# Antibody Fv design against a bacterial DUF86 domain-containing protein

Target sequence: MVDRNIILSKMAAVQKHVRRVKTKRDIQEHEFLQDLDRQESILFNLQMAIQNCIDLAAHVVSEKDLGLPGSTNEIFYLLEDQGYIHQDLTERMVKATGFRNLLVHEYGEIDLKVVFKVSHEDVEDLEEFARVLGDLFG

Starting Fv, with heavy (H:) and light (L:) chains each numbered sequentially: VH: QVQLVQSGAEVKKPGASVKVSCKASGYTFTDYKMHWVRQAPGQGLEWMGYIYSFTGYIKYNEKFKGKATMTSDTSASTAYMELSSLRSDDTAVYYCARNASKTSSSLYWGQGTTVTVSS VL: DIVMTQSPSTLSASVGDRVTITCKASQSVSSYLAWYQQKPGKAPKLLISDANTLQSGVPSRFSGSGSGTEFTLTISSLQPDDFATYFCQQESKVPLTFGQGTKLEIK

Computed backbone of the complex, before any changes:
Amino acid sequence: MVDRNIILSKMAAVQKHVRRVKTKRDIQEHEFLQDLDRQESILFNLQMAIQNCIDLAAHVVSEKDLGLPGSTNEIFYLLEDQGYIHQDLTERMVKATGFRNLLVHEYGEIDLKVVFKVSHEDVEDLEEFARVLGDLFG
Amino acid sequence: QVQLVQSGAEVKKPGASVKVSCKASGYTFTDYKMHWVRQAPGQGLEWMGYIYSFTGYIKYNEKFKGKATMTSDTSASTAYMELSSLRSDDTAVYYCARNASKTSSSLYWGQGTTVTVSS
Amino acid sequence: DIVMTQSPSTLSASVGDRVTITCKASQSVSSYLAWYQQKPGKAPKLLISDANTLQSGVPSRFSGSGSGTEFTLTISSLQPDDFATYFCQQESKVPLTFGQGTKLEIK
Repeated sequence: MVDRNIILSKMAAVQKHVRRVKTKRDIQEHEFLQDLDRQESILFNLQMAIQNCIDLAAHVVSEKDLGLPGSTNEIFYLLEDQGYIHQDLTERMVKATGFRNLLVHEYGEIDLKVVFKVSHEDVEDLEEFARVLGDLFG
Repeated sequence: QVQLVQSGAEVKKPGASVKVSCKASGYTFTDYKMHWVRQAPGQGLEWMGYIYSFTGYIKYNEKFKGKATMTSDTSASTAYMELSSLRSDDTAVYYCARNASKTSSSLYWGQGTTVTVSS
Repeated sequence: DIVMTQSPSTLSASVGDRVTITCKASQSVSSYLAWYQQKPGKAPKLLISDANTLQSGVPSRFSGSGSGTEFTLTISSLQPDDFATYFCQQESKVPLTFGQGTKLEIK
């Protein structure tokens, strides 16, 4: 039912994109705000890491027949209700999804200070999510 | 300190409805789910569902779909559970309960609300 | 639904006794199990979360153990205040389910 190759592929993609964010985030905030190439690299890799987490979650929800989510956020609640993840991780992933929506729809209006903060404080949550699902289904 | 204070006991006739309230204090109401659990006289505990007031996400135990309706008022830090079309076998103590932590589905409980359904 | 079965249903013991209550799950719940104490007319009180994590303010004579499908609550030296009904609850998945309860009576 759950395709192990899809799980491992999405997990690897999350890890790759998170590593690229980690490589680029080691800079002072004021330097980041002046460095367009670094801004674009972090934005792209955050968007890709989050999207791969969403795709990974959606695959599990579909293949396990956990229900029809009415929104992207509900995907994570369906996983939590089955005991695959706990509430604290669910909330962090819901937050990440909200941030990804900004990256996709509001690129030119994004507050770059928020981007810098997310790249330093929240990106490890994406790796944790991928690892938890990889351990369960990989 | 976390407190869950429920509305008082209710006596109802069959076919009526009842709405039980649960006022939360000592924490940010939207940070945790609120569960409802019932205990019929001399019986065990039955989980009825939860509401997560931040997003409005609700999960019902299938047994209570159509019987119970869960809502919340975030500005009042209050959760509600309404029981419709009451029958004598709905007589029970109804508890609200909050997750003890964000990594545990163990529960901290309100004091309970006794609902008695008799003709 | 995960069925939780407690044994015994009733337990009579004297002050100072060591007592053990068993909870069995119909499928593995890993370590996701809570224990509650309930006195007549009162709400349940959380004693132990995650199979063996003692809650703040709960006396050290209470302990929990087990994983997978079988769990125990132990009271190492029974006190008069321990007269109550005890419930286990699986924390693994929705619907959350409870054992039927064990009534602990003081001889």

All structures and binding outcomes here were computed from predicted complexes, and none was measured.

## Design 1: H:F54->Y

H:F54, in CDR-H2, had no consistent contact with the target. Tyrosine was predicted to be tolerated, ranking about level with the parent sequence (the best design so far), and was not kept. It formed no lasting contact either, so its added hydroxyl apparently found no partner.

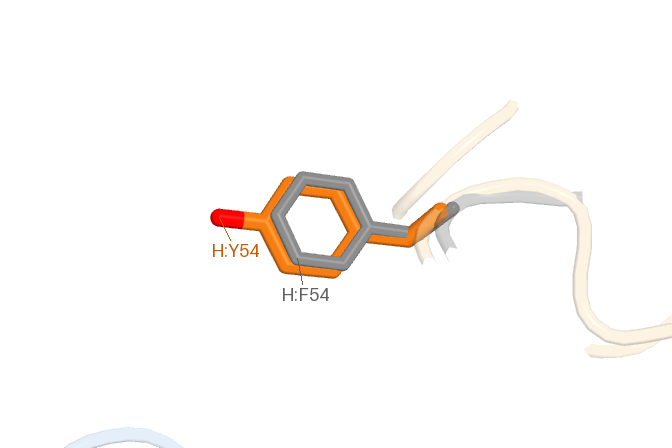
H:F54->Y, with the old side chain gray and the new one orange; target residues, blue in close-ups, are too distant to appear here. Only one of the repeated predictions is pictured each time, with dashes for its possible hydrogen bonds; the text counts only contacts that most of the models share.

## Design 2: L:S92->F

L:S92, in CDR-L3, only grazed target G83. The design ranked lower and was dropped. Its complex could not be modelled reliably, but a phenyl ring may be too bulky for a position near the target backbone.

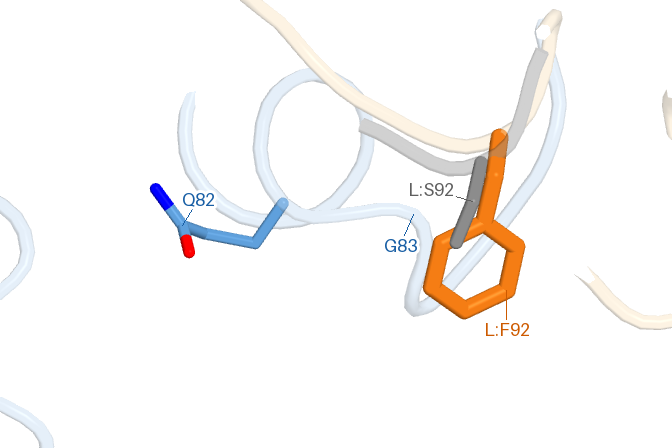
L:S92->F beside target Q82 and G83.

## Design 3: H:T103->R

H:T103, in CDR-H3, lay just within reach of target H86 and D88. Arginine was predicted to be advantageous, and this design became the parent sequence. H:R103 rested against D88 and formed a salt bridge with it. The long, positive side chain probably reached a carboxylate that threonine was too short to engage.

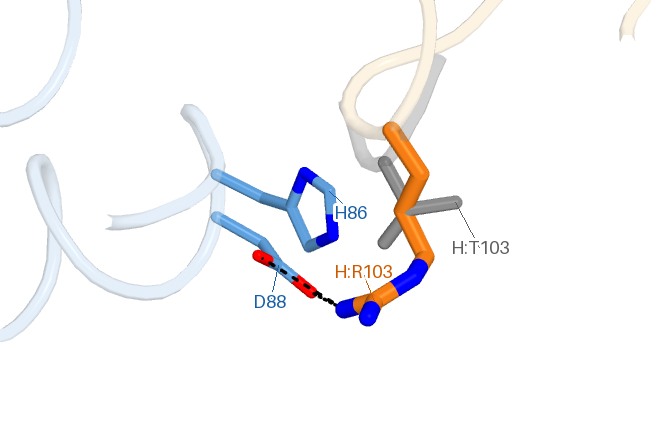
H:T103->R with target H86 and D88.

## Design 4: H:K102->H

H:K102, also in CDR-H3, shared a backbone hydrogen bond with target Q87, formed a salt bridge with E91 and lay against both. Histidine was predicted to be severely damaging, so lysine stayed. No dependable binding geometry emerged. Histidine is shorter and mostly uncharged, and likely could not sustain the pairing with E91.

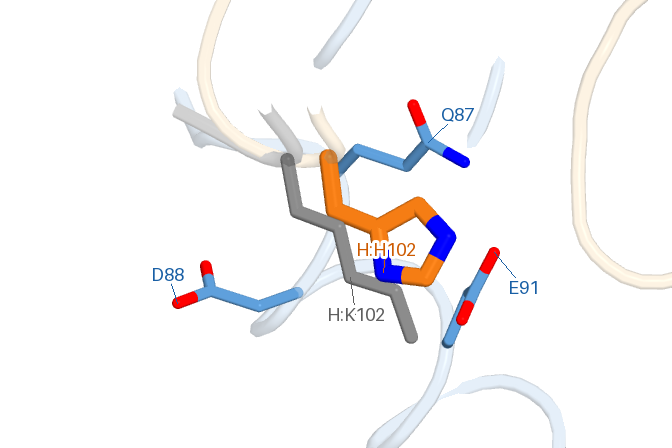
H:K102->H near target Q87, D88 and E91.

## Design 5: H:T55->D

H:T55, in CDR-H2, sat against target Y77 and hydrogen-bonded to it. The design ranked about the same, leaving the parent sequence unchanged. Aspartate preserved both interactions, suggesting that either small polar side chain could serve. Nearby, H:F54 gained contact with target V94 while H:Y57 lost its hydrogen bond to target D81, changes that may have cancelled out.

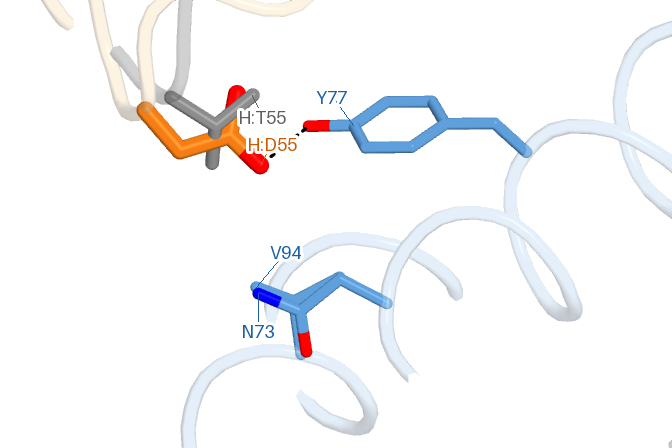
H:T55->D among target N73, Y77 and V94.

## Design 6: L:N52->S

L:N52, in CDR-L2, made no persistent contact with the target. Serine was predicted to be tolerated but brought no advantage and was not retained. It also remained unengaged, as expected for a position outside the interface.

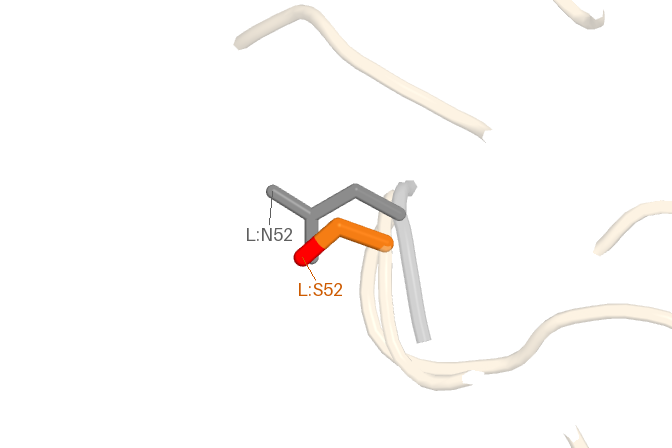
L:N52->S, with no target residue near enough to show.

## Design 7: L:V94->Y

L:V94, in CDR-L3, leaned on target D81, and their backbones shared a hydrogen bond. Tyrosine was predicted to destabilize the complex greatly, and valine remained. The new contacts were uncertain. In this parent sequence, the larger ring may have disturbed the backbone pairing without finding a compensating interaction.

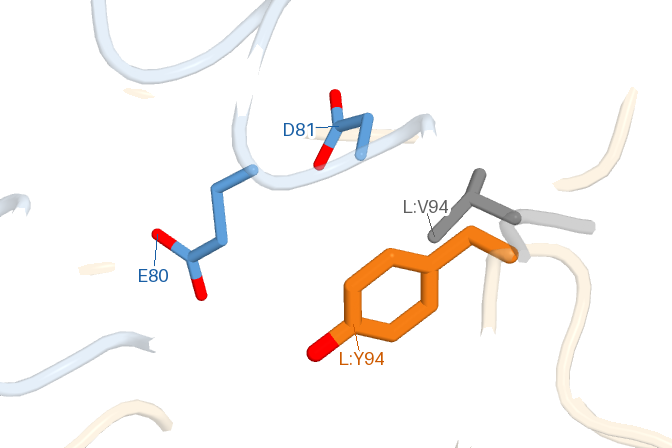
L:V94->Y beside target E80 and D81.

## Design 8: H:T55->Y/H:R103->N

H:T55 hydrogen-bonded to target Y77, while H:R103 paired with target D88. The double edit ranked far lower and was discarded. The Fv could not be placed with confidence. Tyrosine may have crowded Y77, and neutral asparagine could not form a salt bridge, but neither edit was tested alone, so their effects could not be separated.

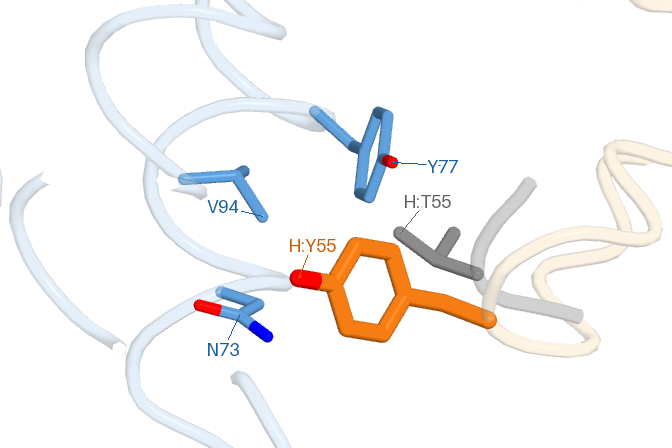
The H:T55->Y edit with target N73, Y77 and V94.

## Design 9: H:F54->Y/H:K102->G

In the current parent sequence, H:F54 brushed target K95, and H:K102 engaged target Q87 and E91. Together the edits were predicted to be highly damaging, and neither was kept. No reliable structure resulted. Since H:F54->Y had been neutral earlier, glycine was the likelier cause: like histidine, it lacked a long, charged side chain, and it may also have loosened the loop.

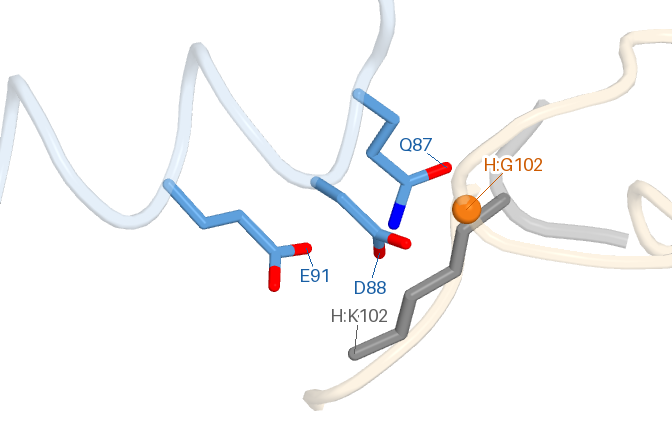
The H:K102->G edit with target Q87, D88 and E91.

## Design 10: H:K33->R/H:T55->D

H:K33, in CDR-H1, formed a salt bridge with target E80 and touched Q87, while H:T55 bonded to target Y77. The pair was predicted to stabilize the complex, and both edits entered the parent sequence.

H:R33 bridged to E91 as well as E80 and still touched Q87. H:D55 hydrogen-bonded to target N73 and Y77 and lay against Y77 and V94. Elsewhere, H:F54 met target V94 and H:K59 gained a salt bridge with target D81. In exchange, the hydrogen bonds from H:D31 to target Q87 and from H:Y50 to target D81 disappeared, H:Y52 left target Y77, and H:K102 approached the like charge of target K95.

Because H:T55->D alone had been neutral, the gain probably required arginine, by itself or together with aspartate. Its broad guanidinium group can span neighbouring carboxylates more readily than lysine's amine.

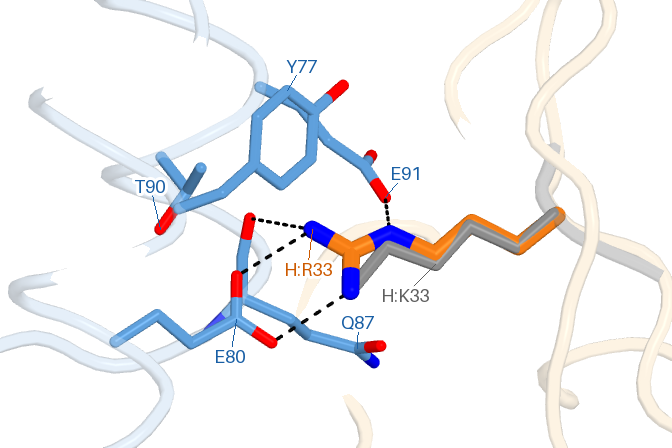
H:K33->R amid target Y77, E80, Q87, T90 and E91, with the old binder superimposed on the new pose.

## Design 11: L:Y32->R

L:Y32, in CDR-L1, rested against target H86. With arginine the design ranked far lower, so tyrosine stayed. The model was too uncertain to assign new contacts. A flexible, charged chain was probably a poor substitute for an aromatic surface next to the histidine ring.

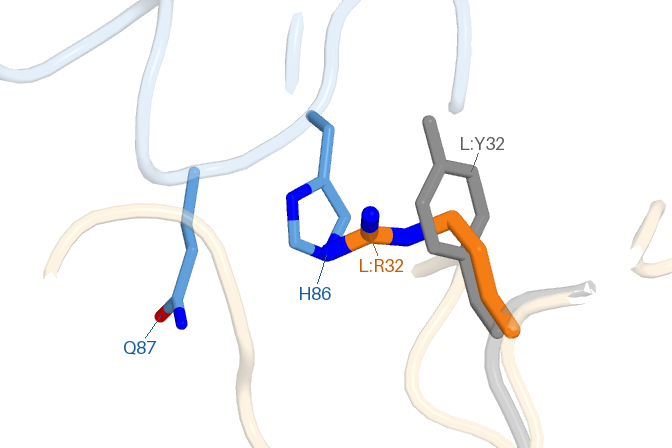
L:Y32->R near target H86 and Q87, superimposed on the parent's pose.

## Design 12: L:V94->Y

This edit returned in a parent sequence now carrying H:R33 and H:D55, where L:V94 still touched target D81 and bonded to its backbone. The design ranked higher and became the parent sequence.

L:Y94 engaged target E80 instead, through packing and a hydrogen bond. H:K102 gained a backbone hydrogen bond to target Q87, while L:K93 lost its packing against target Q82. The contrast with design 7 suggested that the heavy-chain edits had adjusted the interface around E80 so that it could accept the ring.

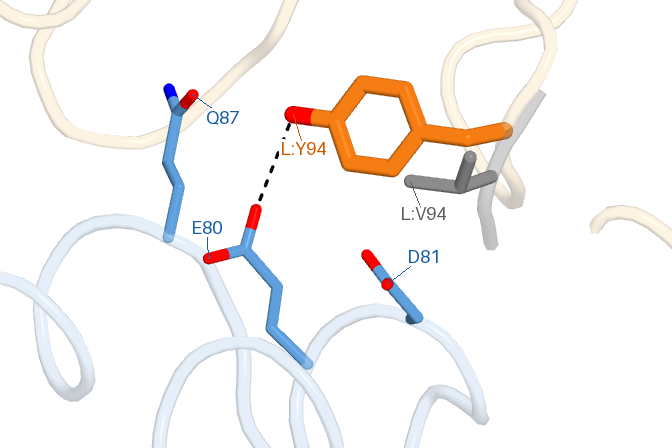
L:V94->Y with target E80, D81 and Q87.

## Design 13: H:F54->Y

By now H:F54 lay against target V94 and K95. Tyrosine was again predicted to be tolerated without benefit, and phenylalanine stayed. The contacts were unchanged, implying that the ring supplied the packing and the hydroxyl added little.

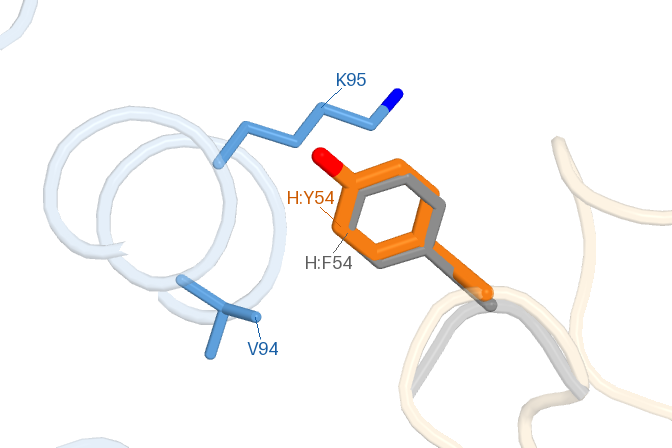
H:F54->Y beside target V94 and K95.

## Design 14: H:R33->K

H:R33 linked target E80 and E91 and touched Q87. Restoring lysine was predicted to destabilize the complex severely, so arginine remained. No trustworthy arrangement was found. Positive charge alone was evidently insufficient, and arginine's reach and shape probably mattered. As in design 7, L:Y94 fared poorly alongside H:K33, suggesting that its benefit depended on H:R33.

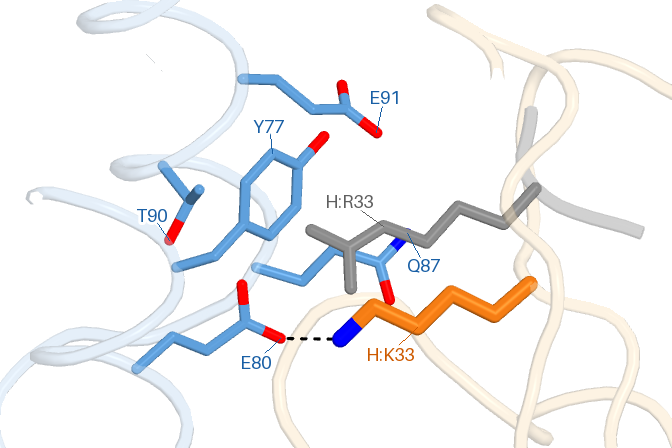
H:R33->K among target Y77, E80, Q87, T90 and E91.

## Design 15: H:R33->K/L:K93->I

H:R33 paired with target E80 and E91, whereas L:K93, in CDR-L3, only skimmed target D81. This combination ranked far lower and was dropped.

H:K33 held E80 and Q87 but lacked the bridge to E91, and L:I93 remained marginal. H:Y52 gained packing with target Y77 and a hydrogen bond to E91, but H:D55 lost contact with target V94 and H:K102 lost its backbone bond to Q87. Given design 14, lysine probably caused the decline, which isoleucine did not rescue.

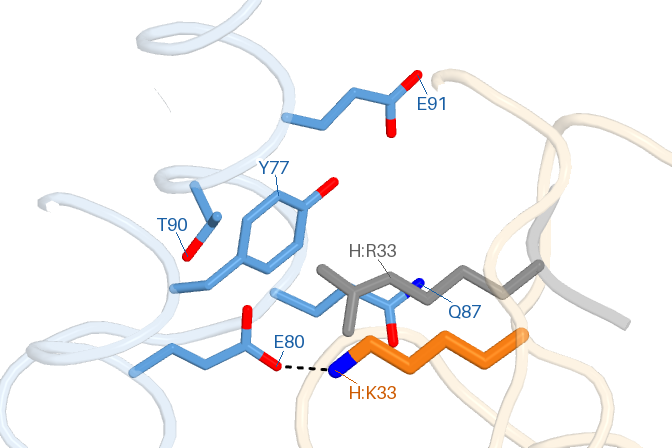
The H:R33->K edit of this pair, with target E80, Q87 and E91.

## The best design and what the target favored

Design 12 was the best overall. It carried H:K33->R/H:T55->D/H:T103->R/L:V94->Y, ranked far higher than the start and had a confidently predicted interface.

Final sequence: VH: QVQLVQSGAEVKKPGASVKVSCKASGYTFTDYRMHWVRQAPGQGLEWMGYIYSFDGYIKYNEKFKGKATMTSDTSASTAYMELSSLRSDDTAVYYCARNASKRSSSLYWGQGTTVTVSS VL: DIVMTQSPSTLSASVGDRVTITCKASQSVSSYLAWYQQKPGKAPKLLISDANTLQSGVPSRFSGSGSGTEFTLTISSLQPDDFATYFCQQESKYPLTFGQGTKLEIK

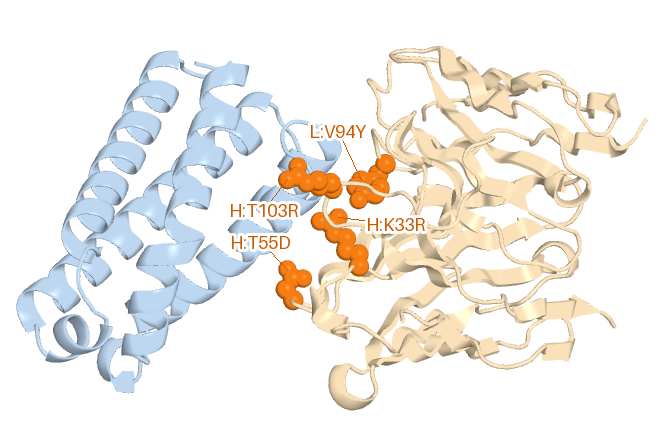
The whole final complex, with the target pale blue, the binder pale orange and side chains that differ from the start as orange spheres.

The predictions favored long, positive side chains facing the target's acidic helical surface: H:R33 between E80 and E91, H:K102 at E91 and H:K59 at D81. H:R103 helped when introduced, although its bridge to target D88 was not among the final contacts. H:N99, H:K102 and H:S104 supplied hydrogen bonds to target Q87.

Aromatic rings provided the surrounding packing, with H:Y52 on target E91, H:Y57 on target E74 and Y77, and either H:F54 or H:Y54 on target V94 and K95. A small polar residue such as H:D55 suited target Y77. L:Y94 was favored at target E80, but only in the presence of H:R33.

The predictions argued against shortening or neutralizing H:K102, replacing L:S92 with a bulky ring, exchanging L:Y32 for arginine, and combining H:K33 with L:Y94.